Mutating a minibinder against a bacterial helix-turn-helix domain protein

Target sequence: MAKAPENFAETVKEVRQQLGLSQEELAHELGVSFSTINRWENSKTVPFKLARRQFEAFCERMKKQGKLA

Starting binder, 78 residues: PPLSPSERLSRLVRALADAPFEGDLADRIMIRYGVRLVEDEGADRLLDELSRLAREAEARGWSPEETFRRFEAALAAN

Folding the sequences together gives this model.
């Protein structure tokens, strides 16, 4: 977790690619728009704290399901 | 039927995430208005308005500053 704030955009992209999802499919999973995922992956905006926490919770669920390493 | 607090929170998070302004500005809105928007059953229409503003900002290409001003104007009117 110590490196997550520096590389949020890369983490989002890596998680999405590991899961085999398009940006639109990840947006659906997280309850945000496609444009939001695109902005996150391209470092256009820094997500606010609760949005980051929701992404982290999604990642935890995927790890528990064995879909993420 | 009115939204639950959980549903209002989800609507608020989506509107703020989808708005094209910086996360620190969204954090300020959460601090200033978030509890009232989530806990007040009268807030459903305002949450719908914020969602619509986020979509309008993308559709019309509003700057981050213009989008934030419109969010604040809607919040201040209530």
């Amino acid at each position: 977790m110590a490196k997550a704030p520096e590389n949020f955009a890369e983490t989002v992209k890596e998680v999405r690619q590991q899961l085999g999802l398009s940006q639109e499919e990840l947006a659906h999973e997280l309850g945000v728009s496609f444009s939001t995922i695109n902005r996150w992956e391209n470092s256009k905006t820094v997500p606010f704290k609760l949005a980051r926490r929701q992404f982290e919770a999604f990642c935890e669920r995927m790890k528990k399901q064995g879909k993420l390493a | 039927p009115p939204l639950s607090p959980s549903e209002r929170l989800s609507r608020l998070v989506r509107a703020l995430a989808d708005a094209p302004f910086e996360g620190d500005l969204a954090d300020r809105i959460m601090i200033r208005y978030g509890v009232r928007l989530v806990e007040d059953e009268g807030a459903d229409r305002l949450l719908d308005e914020l969602s619509r503003l986020a979509r309008e900002a993308e559709a019309r290409g509003w700057s981050p500053e213009e989008t934030f001003r419109r969010f604040e104007a809607a919040l201040a009117a209530n």

The target's site combines helical residues (Leu30, Ser35, Thr36, Arg39, Trp40, Lys49, Leu50, Ala51, Gln54) with loop residues (Gly31, Val32, Ser33, Thr45, Phe48). All structures and effects on binding here are computed, not measured. Each round makes one binder mutation in the current lead, initially the starting design.

Round 1. What does D18S, in helix 1, do?

Prediction: Binding is expected to be much weaker. Asp18 hydrogen-bonds to target Ser33, Thr36 and Arg39, whereas the serine variant cannot be placed reliably. Serine probably lacks the reach and charge for this polar patch.

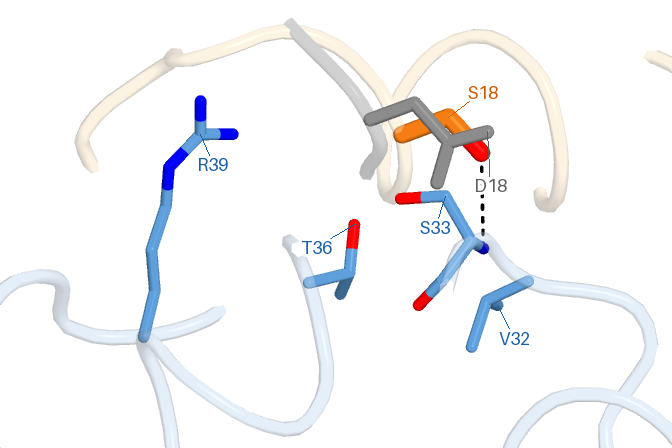
D18S near target Val32, Ser33, Thr36 and Arg39, with the old side chain gray, the new one orange and target residues blue. Each close-up shows one of several predicted models, with close polar atoms joined by dashes; the description keeps to bonds found in a majority of the models.

Round 2. How does E58Y, in helix 3, fare?

Prediction: It brings a large predicted loss. Glu58 hydrogen-bonds to target Ser35, and with tyrosine no dependable complex emerges. A neutral ring may be a poor substitute for an acid near target Arg39.

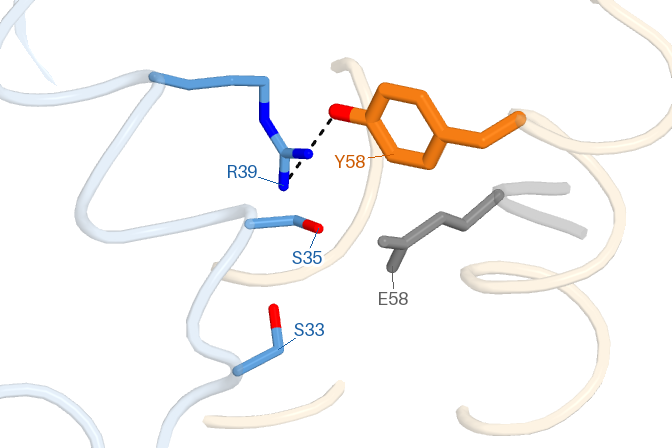
E58Y with target Ser33, Ser35 and Arg39.

Round 3. What follows from D27E, in helix 2?

Prediction: Predicted affinity rises, and this becomes the current lead. Asp27 rests against target Phe48 and Lys49 and hydrogen-bonds to the Lys49 backbone. Glu27 only grazes them, while binder Val13 gains contact with target Ala51. The longer acid may let helix 1 settle better, though the contacts do not clearly explain the gain.

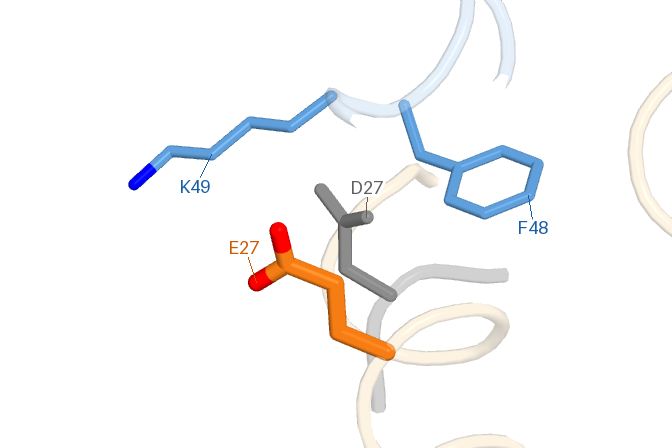
D27E beside target Phe48 and Lys49.

Round 4. What is the effect of R14Y, in helix 1?

Prediction: Predicted binding is about the same, so Arg14 stays. Arginine lies against target Gly31 and Val32. Tyrosine meets target Leu30, Val32, Trp40 and Gln54 and hydrogen-bonds to the backbone of Gln54 and Phe55. However, binder Ala17 loses its backbone hydrogen bond to target Arg39, which may offset the new contacts.

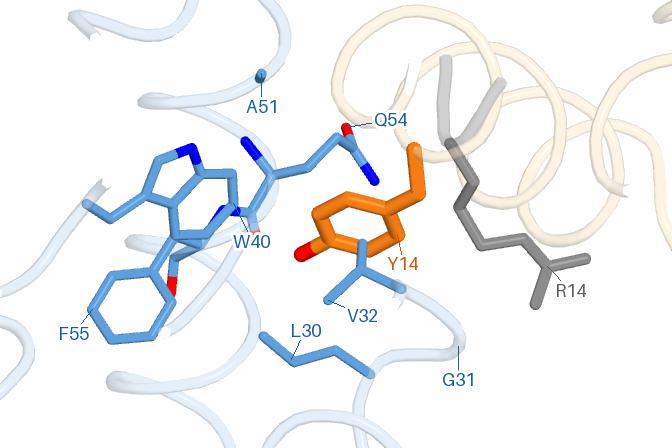
R14Y among target Leu30, Gly31, Val32, Trp40, Gln54 and Phe55.

Round 5. What happens with D18N?

Prediction: It is expected to hurt. Asparagine keeps the hydrogen bonds to target Thr36 and the Ser33 backbone but loses the one to the Ser33 side chain, and the backbone bond to Arg39 passes to binder Ala19. Binder Val13 and Arg14 also lose packing. Since the shape hardly changes, the carboxylate itself seems to matter.

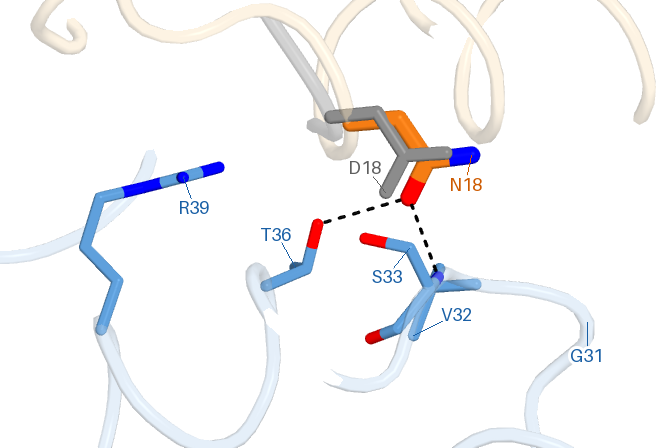
D18N with target Val32, Ser33, Thr36 and Arg39.

Round 6. How does A17P, in helix 1, affect binding?

Prediction: Predicted affinity falls sharply. Ala17 hydrogen-bonds through its backbone to target Arg39, and the proline variant has no trustworthy placement. Proline lacks an amide hydrogen and may distort the helix where it lies close to the target.

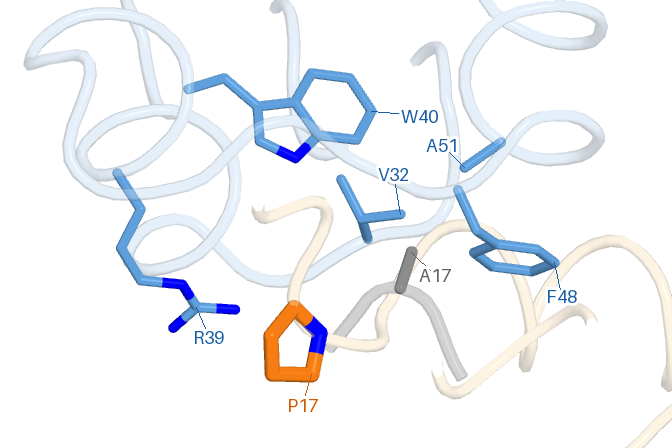
A17P laid onto the earlier design's pose, with target Val32, Arg39, Trp40 and Phe48.

Round 7. What does E27V do?

Prediction: It is expected to reduce affinity greatly. Glu27 only brushes target Phe48 and Lys49, yet valine leaves the binding mode uncertain. The acid may supply a longer-range attraction to the lysine, and valine is also less suited to helices.

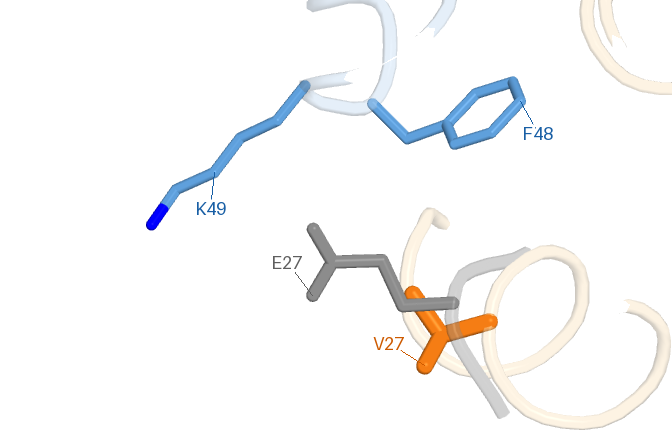
E27V next to target Phe48 and Lys49.

Round 8. What comes of D18R?

Prediction: Predicted binding is far weaker. No credible arrangement replaces the hydrogen bonds from Asp18 to target Ser33 and Thr36. Arginine probably crowds this patch and puts a positive charge near target Arg39.

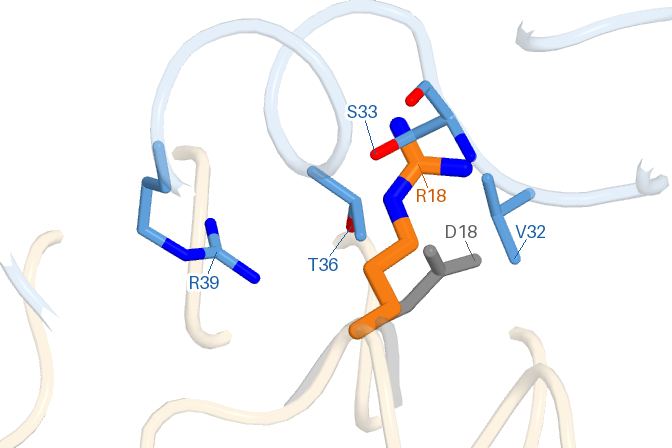
D18R laid onto the earlier design's pose, with target Val32, Ser33, Thr36 and Arg39.

Round 9. How does L16V, in helix 1, compare?

Prediction: The result is a predicted loss. Both side chains contact target Phe48, and binder Leu9 gains contact with target Leu50. The shorter valine may fit the ring less snugly or weaken the helix.

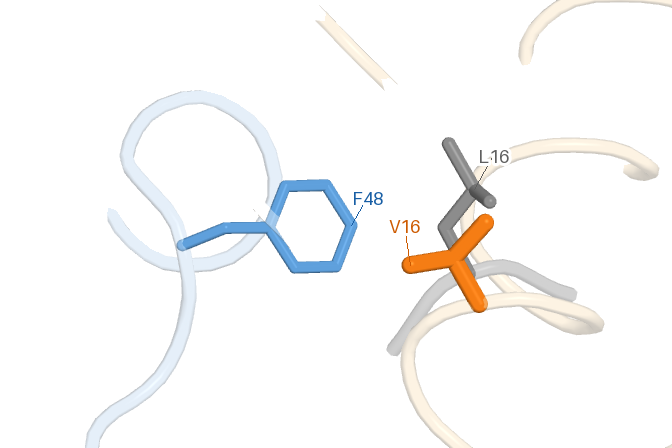
L16V against target Phe48.

Round 10. And L16F?

Prediction: It is expected to hurt badly. Phenylalanine also contacts target Phe48. Binder Arg14 gains a hydrogen bond to the backbone of target Gly31, while binder Glu22 reaches target Thr45 and Val46. These contacts do not explain the loss, but with valine also faring worse, leucine's particular shape seems important.

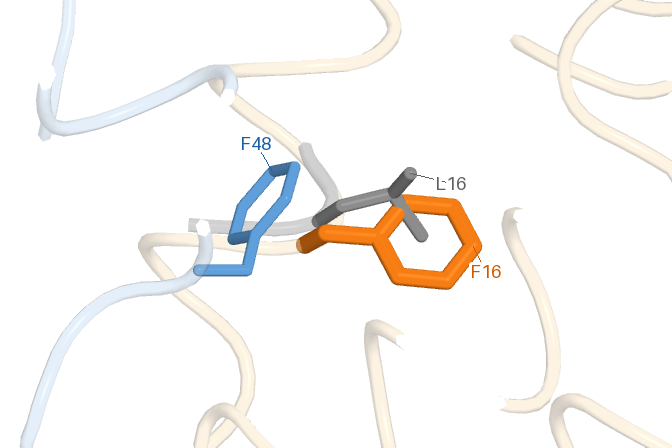
L16F against target Phe48.

Round 11. What is the outcome of E58L?

Prediction: Predicted affinity drops steeply. In the current lead, Glu58 hydrogen-bonds to target Ser35 and forms a salt bridge with target Arg39. Leucine's side chain can do neither, which probably explains why no reliable complex is found.

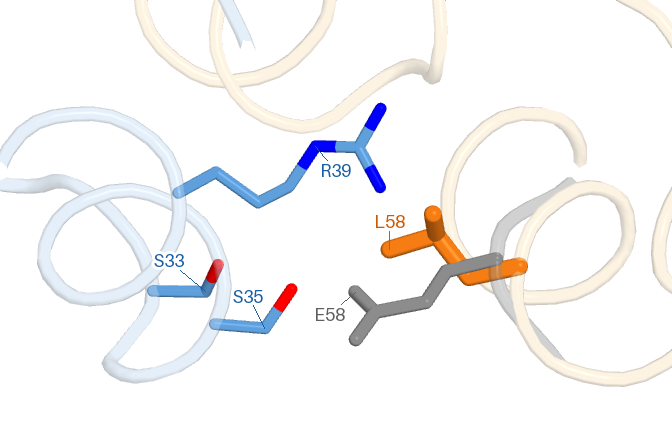
E58L with target Ser33, Ser35 and Arg39.

Round 12. What does A17Y change?

Prediction: A large loss is predicted. The current lead has the Ala17 backbone bonded to target Arg39, but the tyrosine variant cannot be positioned with confidence. Taken with proline, this suggests a tight spot that needs a small, helix-friendly residue.

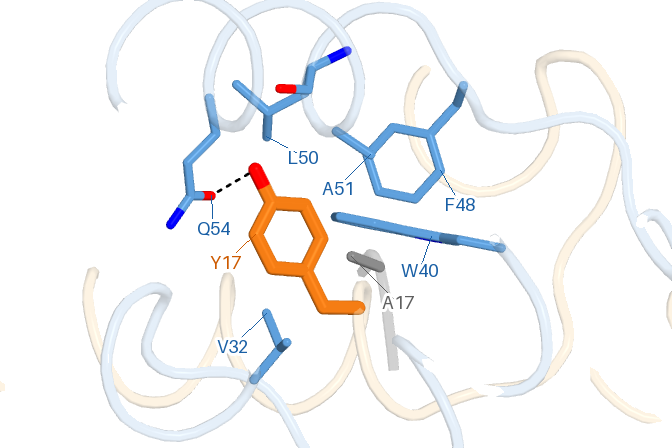
A17Y among target Val32, Trp40, Phe48, Leu50, Ala51 and Gln54.

Round 13. How does L25E, in helix 2, turn out?

Prediction: It is expected to enhance affinity, and it joins D27E in the current lead. Neither residue makes lasting contact with the target, and binder Glu58 loses its hydrogen bond to target Ser35, so the contacts do not explain the gain. An effect on the binder's fold or overall charge is possible.

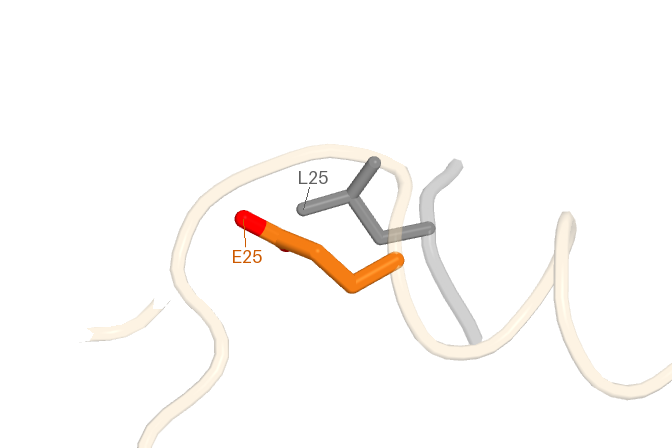
L25E, with no target residue close enough to be drawn.

Round 14. What about E58D?

Prediction: Predicted affinity is essentially unchanged, and Glu58 is kept. Aspartate preserves the salt bridge to target Arg39 and hydrogen-bonds to target Ser35, which glutamate now simply rests against. Charge appears to matter more than length here.

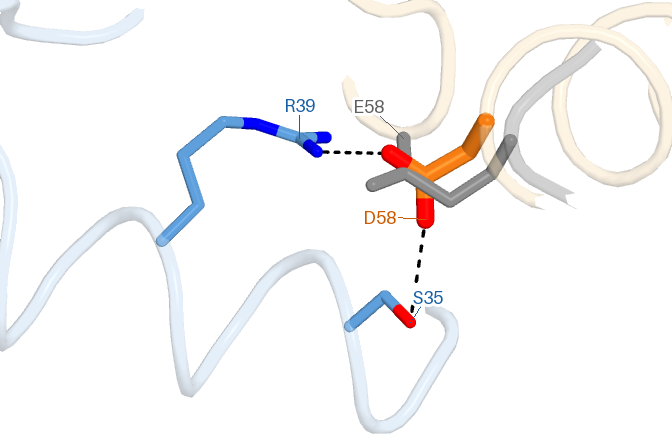
E58D with target Ser35 and Arg39.

Round 15. What results from E27F?

Prediction: Binding is predicted to weaken greatly. The light contact of Glu27 with target Phe48 and Lys49 gives way to an unresolved binding mode. Both hydrophobic replacements fare poorly, suggesting that an acid beside the lysine counts for more than packing near the ring.

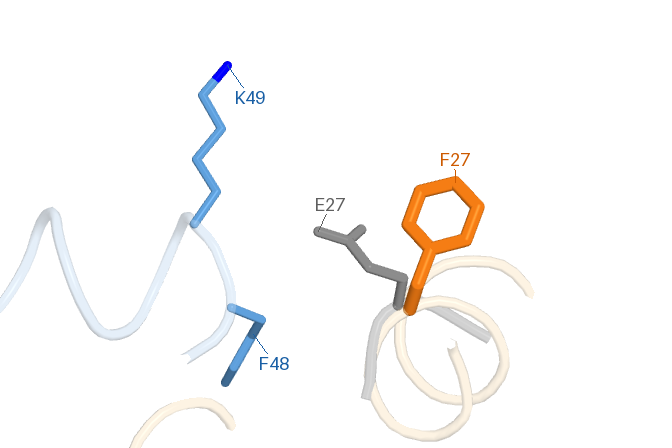
E27F laid onto the earlier design's pose, with target Phe48 and Lys49.

Round 16. What does A19F, in the loop after helix 1, do?

Prediction: Predicted binding is weaker. Alanine and phenylalanine alike only skim target Arg39, while binder Arg55 and Glu58 lose their packing against target Ser33 and Ser35, respectively. The ring may nudge helix 3 away while adding little itself.

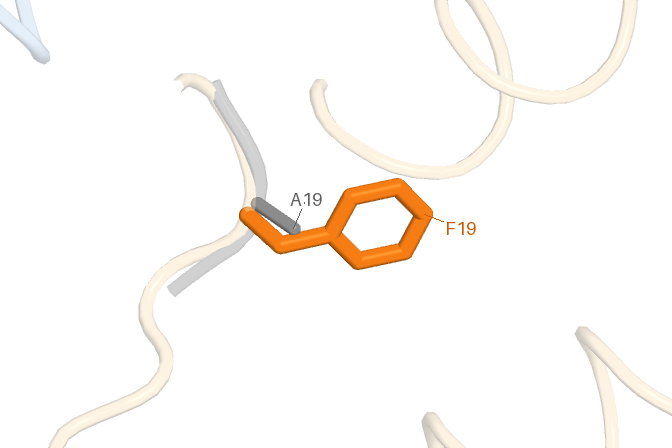
A19F, with no target residue close enough to be drawn.

Round 17. How does E58Y fare now that D27E and L25E are present?

Prediction: Again the predicted loss is large. This time tyrosine is modelled touching and hydrogen-bonding to target Arg39, but the salt bridge and the Ser35 contact are gone. Binder Ala17 and Glu27 gain contacts with target Phe48 and Lys49, respectively, while helix 1 loses its hold on target Gln54 and its Ala17 bond to Arg39. A neutral hydrogen bond apparently cannot replace the charge pair.

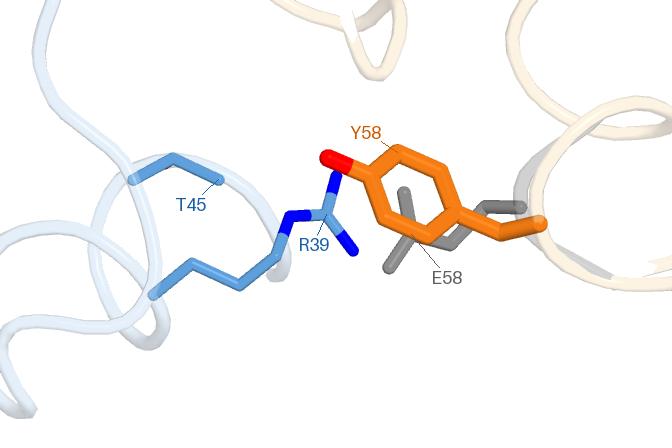
E58Y with target Arg39 and Thr45, the old binder laid onto the new pose.

The best design carries D27E and L25E. Its predicted binding is much stronger than that of the start, and its interface is modelled with confidence.

Final sequence: PPLSPSERLSRLVRALADAPFEGDEAERIMIRYGVRLVEDEGADRLLDELSRLAREAEARGWSPEETFRRFEAALAAN

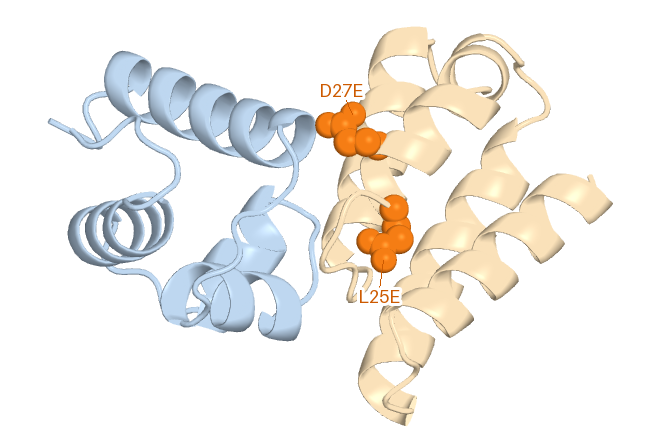
The whole final complex, with the target pale blue, the binder pale orange and the side chains changed by D27E and L25E as orange spheres.

The predictions favor a binder that pairs acids with the target's polar patch and covers its hydrophobic one. Binder Asp18 suits target Ser33 and Thr36 better than any replacement tried, and position 58 needs glutamate or aspartate to pair with target Arg39. Binder Val13, Leu16, Ala26 and Met30 cover the surface around target Phe48 and Leu50. Of these, only position 16 is tested, and it prefers leucine. Ala17 offers a small side chain and a backbone bond to target Arg39. The untested binder residues Ser10 and Arg55 meet target Gln54 and Ser33, respectively, and position 14 accepts arginine or tyrosine.

Glutamate is favored at binder positions 25 and 27 despite little or no direct contact. The predictions argue against removing the acid at 18, 27 or 58, placing proline or tyrosine at 17, and putting phenylalanine at 16 or 19. Extra contacts alone are no sign of stronger predicted binding.